# A nanobody against the helical face of a DUF1330 protein

The nanobody covered a largely helical surface of its target, a bacterial DUF1330 domain-containing protein. On this surface a leucine and several alanines lay among polar and charged side chains.

Target sequence: MNKGYWVVAYRSISDESALKTYGELAGAAIAANGGTLLVRTTGGLEVHEAGLKQRTVVVEFPSFEQAQRTYASDAYQAALRALGTAAERDFRIVEGVDQ

Starting nanobody: ELQLVESGGGLVQAGGSLTVSCAASGSVSGIVLMGWSRQAPGKERELVAEIFSNGKLFYADTVKGRFTISRDNAKNTLYLQMNSLKPEDTAMYYCAAIQLLGNGWDSRTYWGQGTQVTVSG

Co-folded model of the target and the binder:
Amino acid sequence: MNKGYWVVAYRSISDESALKTYGELAGAAIAANGGTLLVRTTGGLEVHEAGLKQRTVVVEFPSFEQAQRTYASDAYQAALRALGTAAERDFRIVEGVDQ
Amino acid sequence: ELQLVESGGGLVQAGGSLTVSCAASGSVSGIVLMGWSRQAPGKERELVAEIFSNGKLFYADTVKGRFTISRDNAKNTLYLQMNSLKPEDTAMYYCAAIQLLGNGWDSRTYWGQGTQVTVSG
Repeated sequence: MNKGYWVVAYRSISDESALKTYGELAGAAIAANGGTLLVRTTGGLEVHEAGLKQRTVVVEFPSFEQAQRTYASDAYQAALRALGTAAERDFRIVEGVDQ
Repeated sequence: ELQLVESGGGLVQAGGSLTVSCAASGSVSGIVLMGWSRQAPGKERELVAEIFSNGKLFYADTVKGRFTISRDNAKNTLYLQMNSLKPEDTAMYYCAAIQLLGNGWDSRTYWGQGTQVTVSG
């Protein structure tokens, strides 16, 4: 079964307090659904072409379906309400390659 | 363990007002979200209002402008002030909380037993 991924490139952040509360709720929702945080920008970030020098997050899930269910879960939707309009993001849920 | 107990429900005439309360007790640290949901007979539970640990509020469109959520941190009590009540607001009202456990990668959702609000037309 191929892994599932959240690949999230932030475009802007306008409210750091809301982002922090979002992060707490989102982290809990991810962990409860078998997600593993692979990337959250804490150091190196190199930008080319249309890329932005902004927070980048990658989360891995046991399957593409689990990645979808986690996004739709009540727990993650509560995190999205905490976020509101505090950030603009390119948010992608994608299936990983065969391994 | 966190416990939530709702109170203040009752019968009220359409156009009237009512405040319901939710007292939180036990292990109250780490709560990042408290809120109200409601369920009418034959319908799915729907979100009504939430207050986040940073003070941000959320209201469902169906109650915006009529309902006010607030929290008294000293008493660990959540309130829902409901004004301009309609028969459609008749439901069991449930308090809920999300609490982070340990280092913040584990959480638990708690629900109260509910308090009935009946709006007669």

Residues are numbered sequentially along each chain, without an antibody numbering scheme. All structures and binding effects described here were predicted by computation rather than measured in a laboratory.

At the start, the binder's CDR2 and framework Leu47 met the region around target Arg81, side chains from all three CDRs surrounded target Leu25, and CDR3 extended toward target Ala31. Each step was made on, and compared with, the best design so far, called the reference.

## Step 1: Phe58Trp

Binder Phe58, in CDR2, lay against target Arg81. Its replacement with tryptophan was predicted to be beneficial, and the variant became the reference. Trp58 kept the contact, and binder Glu50 now packed against Arg81 in addition to forming a salt bridge with it. The broader ring probably supported the arginine better.

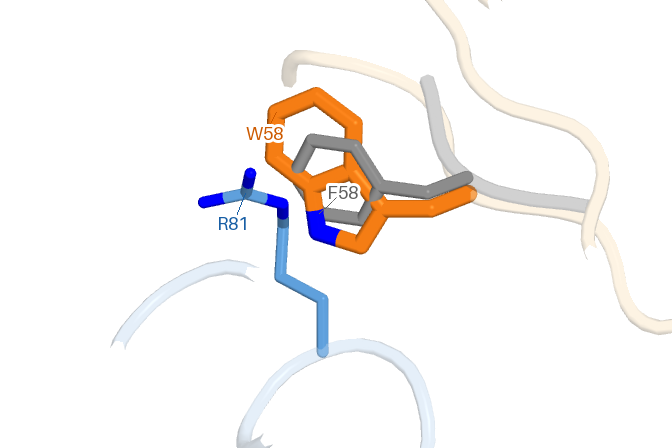
Phe58Trp beside target Arg81, with the old side chain in gray, the new one in orange and the target residue in blue. Dashes in these pictures mark polar contacts in a single prediction; the text follows the consensus of the predictions, so the two can differ.

## Step 2: Phe52Met

Phe52, in the binder's CDR2, spanned target Thr21, Leu25, Arg81 and Ala82. With methionine there, the nanobody was predicted to bind much more weakly, and the mutation was dropped. The variant could not be placed reliably on the target. A flexible chain may be a poor substitute for a flat ring bridging two helices.

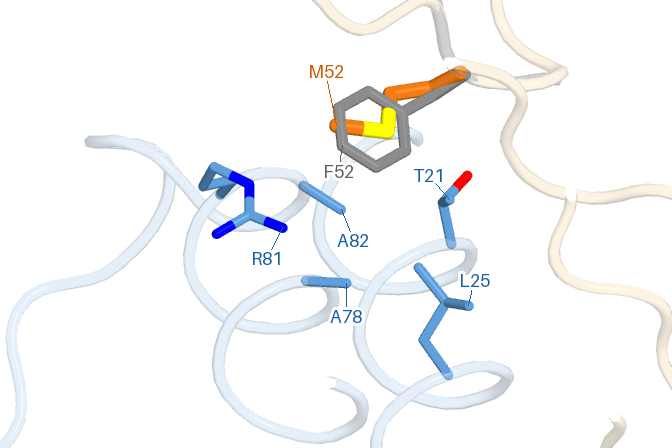
Phe52Met with target Thr21, Leu25, Ala78, Arg81 and Ala82.

## Step 3: Asn54Leu

Binder Asn54, in CDR2, had initially hydrogen-bonded to target Thr21, but in the reference its partner was Ser17. Leucine was predicted to be deleterious and was not kept. It rested on Ser17, and binder Lys56 gained contact with target Ala82, while binder Glu50 lost its packing against Arg81. The new contacts apparently did not repay the loss of that packing and the hydrogen bond.

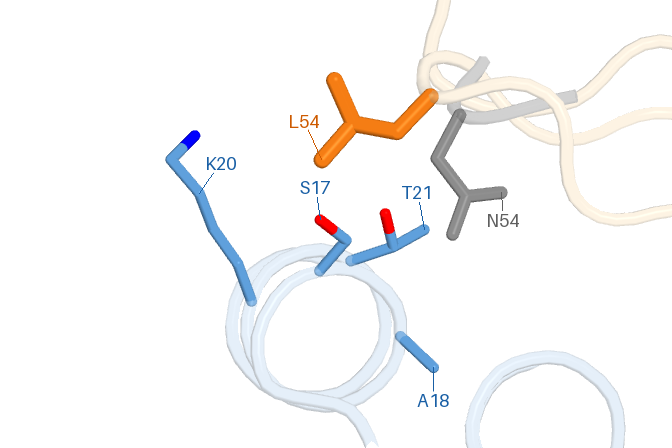
Asn54Leu with target Ser17, Ala18, Lys20 and Thr21.

## Step 4: Glu50Arg and Ser53Lys

In CDR2, binder Glu50 formed the salt bridge with target Arg81, while Ser53 only grazed target Thr21. The double mutant was predicted to bind far more weakly, so the reference stood. No dependable binding arrangement emerged. Placing a positive charge opposite Arg81 was a likely cause, although the lysine's share could not be separated.

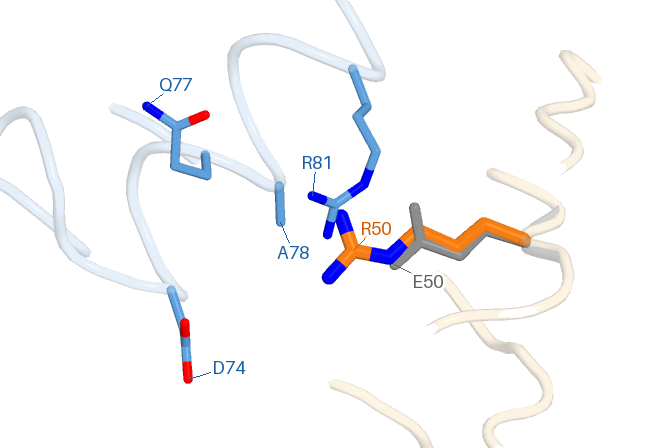
Glu50Arg, with the variant laid onto the earlier design's pose, near target Asp74, Gln77, Ala78 and Arg81.

## Step 5: Val32Ile and Asn54Asp

Binder Val32, in CDR1, touched target Leu25, and Asn54 held its hydrogen bond to target Ser17. Together the mutations were predicted to tighten binding, and both were carried forward. Ile32 reached target Thr21 and Glu24 as well as Leu25, whereas Asp54 only brushed Ser17, Ala18 and Thr21. The extra methyl group plausibly filled space along the helix, but neither mutation was tested alone.

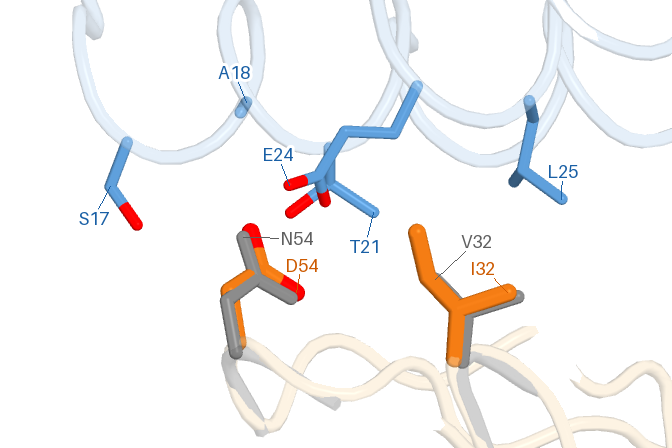
Val32Ile and Asn54Asp with target Ser17, Ala18, Thr21, Glu24 and Leu25.

## Step 6: Asp54Ile and Leu100Asp

Binder Asp54 sat lightly against target Ser17, Ala18 and Thr21, and Leu100, in CDR3, leaned on target Glu24. This pair was predicted to be strongly deleterious and was discarded. The nanobody's position became uncertain. Asp100 may have been repelled by Glu24, and isoleucine may have been ill suited to the polar edge of the site.

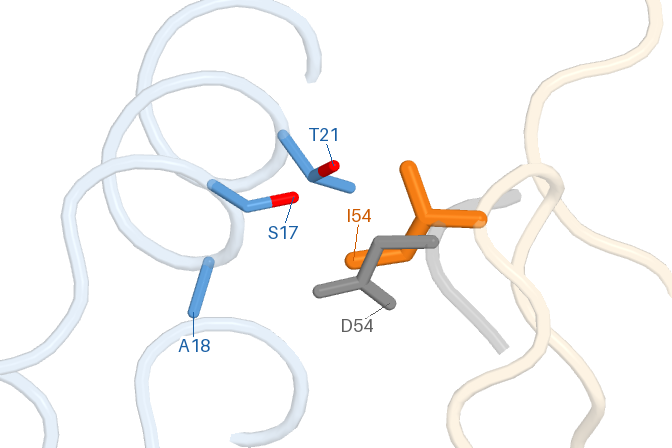
Asp54Ile with target Ser17, Ala18 and Thr21.

## Step 7: Phe52Gln and Leu100His

Binder Phe52 bridged the helices carrying target Leu25 and Arg81, while Leu100 lay on target Glu24. Much weaker binding was predicted, and the reference was retained.

The nanobody shifted, with Gln52 hydrogen-bonding to the backbone of target Ala78 and His100 staying against Glu24. Binder Leu33 met target Leu25, and binder Ser107 reached target Ala28 and the Glu24 backbone. However, binder Ile32 left Thr21, Leu47 left Arg81, and Lys56 lost a salt bridge that the reference made with target Asp15. Removing the aromatic ring may have unseated the interface, though histidine could have contributed.

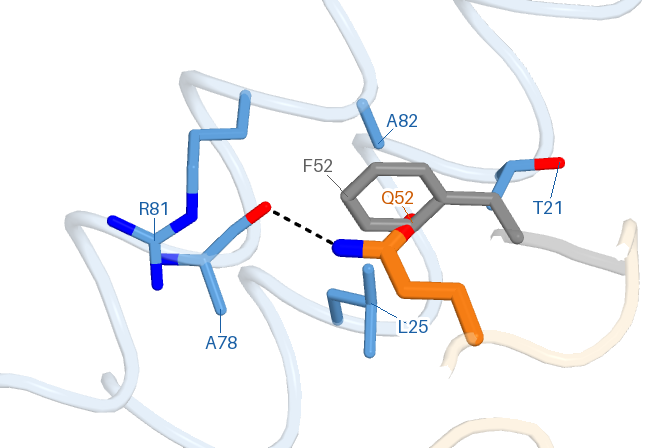
Phe52Gln with target Thr21, Leu25, Ala78, Arg81 and Ala82.

## Step 8: Phe52Leu

Here leucine replaced the binder ring that lay among target Thr21, Leu25, Arg81 and Ala82. The variant was predicted to bind much more weakly and was set aside. As with methionine, no well-defined complex resulted. Hydrophobicity alone therefore seemed insufficient, pointing to a need for the ring's size and flat shape.

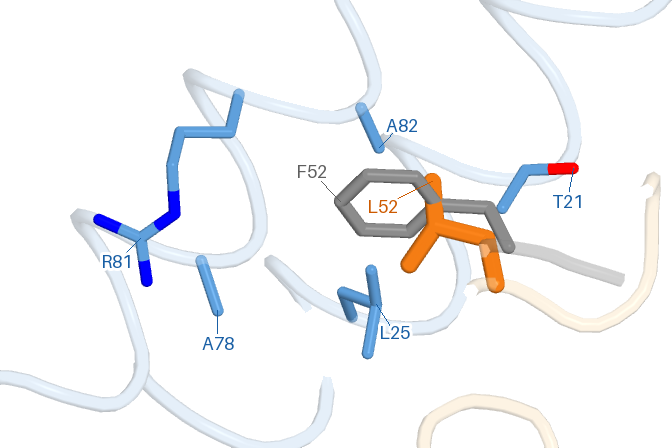
Phe52Leu with target Thr21, Leu25, Ala78, Arg81 and Ala82.

## Step 9: Ile98Trp

Ile98, in the binder's CDR3, contacted target Leu25. Tryptophan was predicted to be roughly neutral, so isoleucine stayed. Trp98 reached target Ala28, Ala75 and Ala78 in addition to Leu25, and binder Trp105 gained contacts with target Glu24 and Ala28. There was evidently room for a larger residue, but the contacts did not explain why filling it brought no gain.

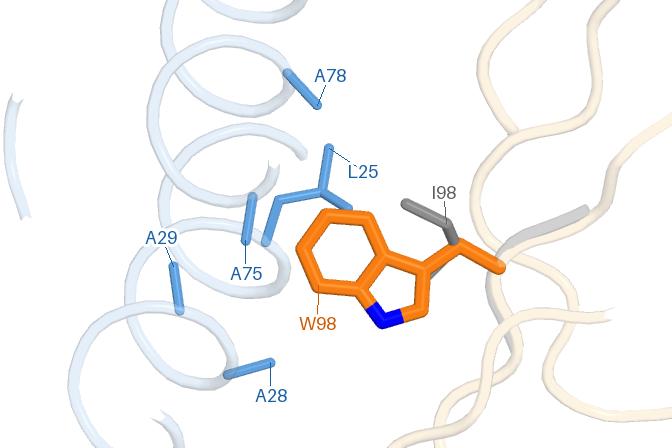
Ile98Trp with target Leu25, Ala28, Ala29, Ala75 and Ala78.

## Step 10: Trp58Tyr

Binder Trp58 rested against target Arg81. The nanobody was predicted to bind more weakly with tyrosine, and tryptophan was retained. Tyr58 still met the arginine, as phenylalanine had. Both smaller rings probably offered it less surface than the indole did.

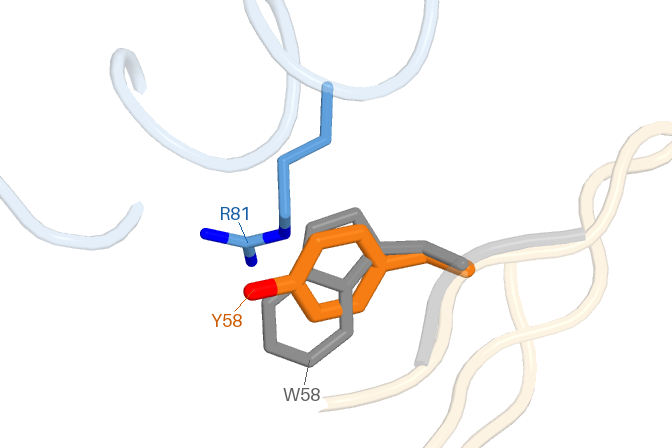
Trp58Tyr beside target Arg81.

## Step 11: Phe52Ser and Asp54Tyr

Binder Phe52 occupied the space between target Leu25 and Arg81, and Asp54 skimmed Ser17, Ala18 and Thr21. Changing both was predicted to be highly deleterious, and neither mutation was kept. The modelled placement was too uncertain for contacts to be read. Serine probably left the ring's space empty, in line with the other Phe52 substitutions, but the tyrosine's own effect was unresolved.

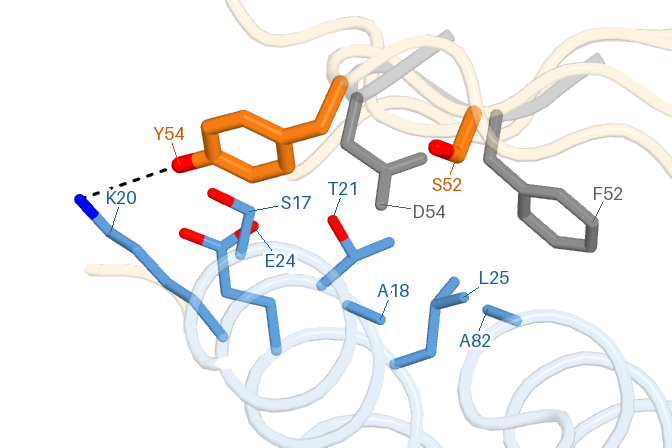
Phe52Ser and Asp54Tyr with target residues including Ser17, Thr21, Leu25 and Ala82.

## Step 12: Trp105Asp

In the reference, binder Trp105 of CDR3 lay over target Gly27 and Ala31. Aspartate was predicted to make the nanobody bind more tightly, and this variant became the reference. Asp105 made only a glancing contact with Ala31, so the contacts did not account for the gain. A small, readily solvated residue may have suited this peripheral part of the loop better.

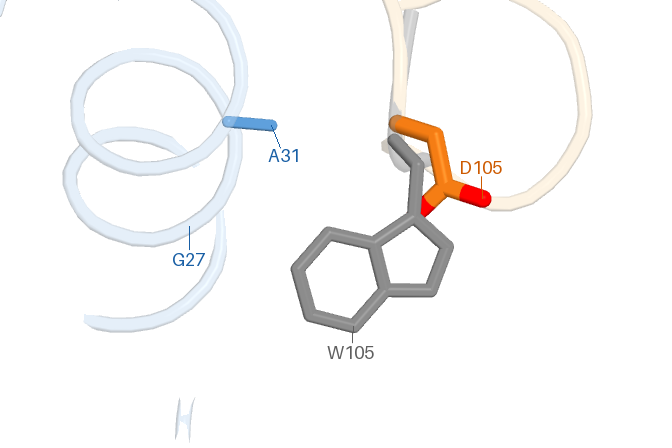
Trp105Asp with target Gly27 and Ala31.

## Step 13: Trp58Asn

The indole of binder Trp58, which flanked target Arg81, was exchanged for a small amide. The mutation was predicted to be strongly deleterious and was rejected. Asn58 scarcely reached the arginine. Taken with phenylalanine and tyrosine, this suggested that a broad aromatic face mattered here, perhaps through a cation–π interaction.

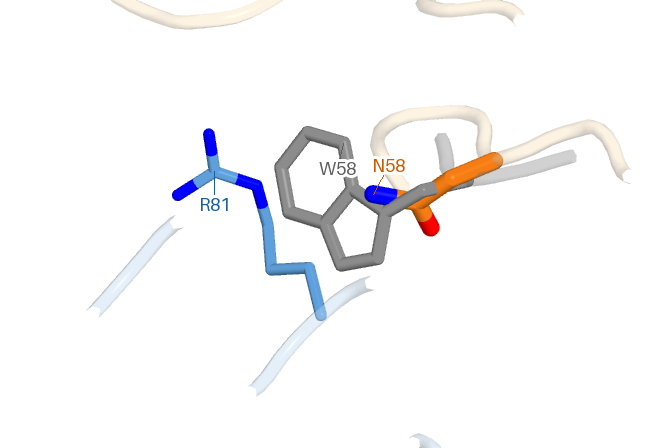
Trp58Asn beside target Arg81.

## Step 14: Leu100Phe

Binder Leu100 sat against target Glu24. With phenylalanine, predicted binding was far weaker, so leucine remained. Despite its greater size, Phe100 had no consistent contact with the target. The rigid ring may have been unable to settle where leucine fitted along the glutamate.

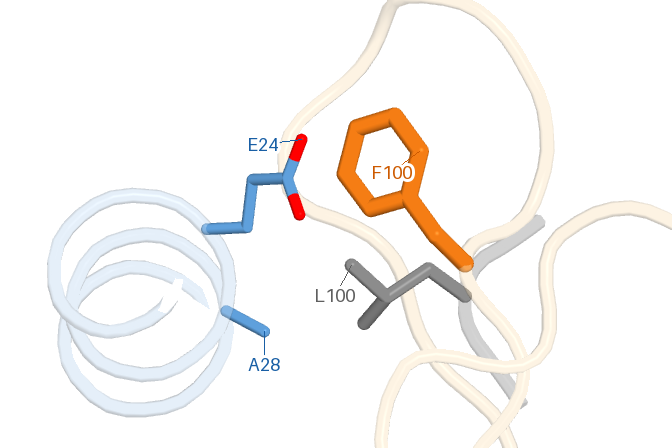
Leu100Phe with target Glu24 and Ala28.

## Step 15: Asp54Thr

Binder Asp54 had only marginal contact with target Ser17, Ala18 and Thr21. The threonine variant was predicted to bind much more weakly and was not adopted. Thr54 still grazed Ser17 and Thr21, but binder Phe52 lost its packing on Thr21. Losing the charge or adding a branch near the backbone may have disturbed the CDR2 turn that positioned the ring.

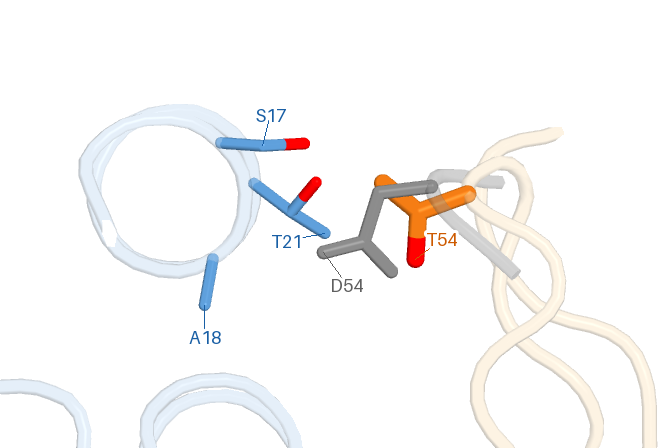
Asp54Thr with target Ser17, Ala18 and Thr21.

## Step 16: Asp54Leu and Trp58Tyr

Binder Asp54 bordered target Ser17, Ala18 and Thr21, and Trp58 lay on target Arg81. The combination was predicted to be severely deleterious, leaving the reference unchanged.

Leu54 lightly touched target Ser17, Lys20 and Thr21, and Tyr58 stayed on Arg81. Binder Lys56 gained contact with target Ala82 but lost its salt bridge to Asp15, and binder Glu50 no longer packed against Arg81. Leu54 and Tyr58 had each been unfavorable in earlier designs, so both probably contributed.

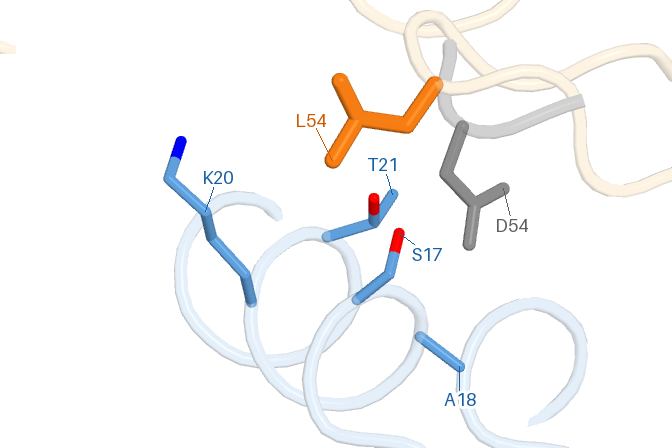
Asp54Leu with target Ser17, Ala18, Lys20 and Thr21.

## Step 17: Asp106Gln and Ser107Ala

In the binder's CDR3, Asp106 had no lasting target contact, and Ser107 just reached target Ala28. The pair was predicted to be beneficial and entered the reference. Gln106 and Ala107 each touched Ala28 only faintly, which left the gain largely unexplained. Less negative charge near target Glu24 might have helped, but neither mutation could be credited individually.

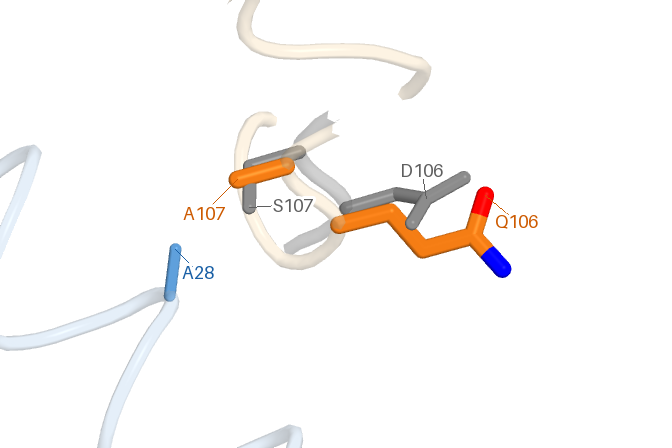
Asp106Gln and Ser107Ala beside target Ala28.

## The final design

The best design carried Val32Ile, Asn54Asp, Phe58Trp, Trp105Asp, Asp106Gln and Ser107Ala. It was predicted to bind much more tightly than the starting nanobody, and its interface was modelled with confidence.

Final sequence: ELQLVESGGGLVQAGGSLTVSCAASGSVSGIILMGWSRQAPGKERELVAEIFSDGKLWYADTVKGRFTISRDNAKNTLYLQMNSLKPEDTAMYYCAAIQLLGNGDQARTYWGQGTQVTVSG

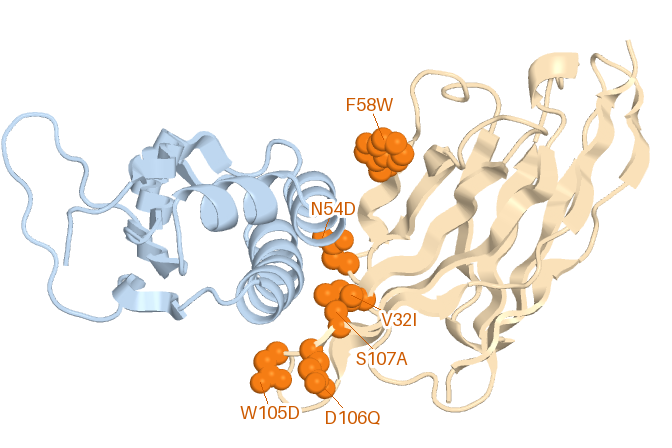
The final complex, with the target in pale blue, the binder in pale orange and side chains that differ from the start as orange spheres.

## What this target wants from a binder

The predictions favored enclosing target Arg81 with the binder's acidic Glu50, aliphatic Leu47 and aromatic Phe52 and Trp58. Phe52 also reached the other helix, where binder Ile32, Ile98 and Leu100 covered the patch formed by target Thr21, Glu24 and Leu25. Binder Lys56 completed the interface by pairing with target Asp15 and resting on Ala18.

At the edges, the predictions favored aspartate or asparagine at binder position 54, aspartate over tryptophan at 105, and glutamine with alanine at 106 and 107. More contact was not reliably better, since tryptophan at 98 covered more of the target without predicted benefit.

The predictions argued against replacing binder Phe52, shrinking Trp58, or putting leucine or threonine at 54 or phenylalanine at 100. Positive charges at 50 and 53 and polar residues at 100 also looked best avoided, although that evidence came only from paired mutations.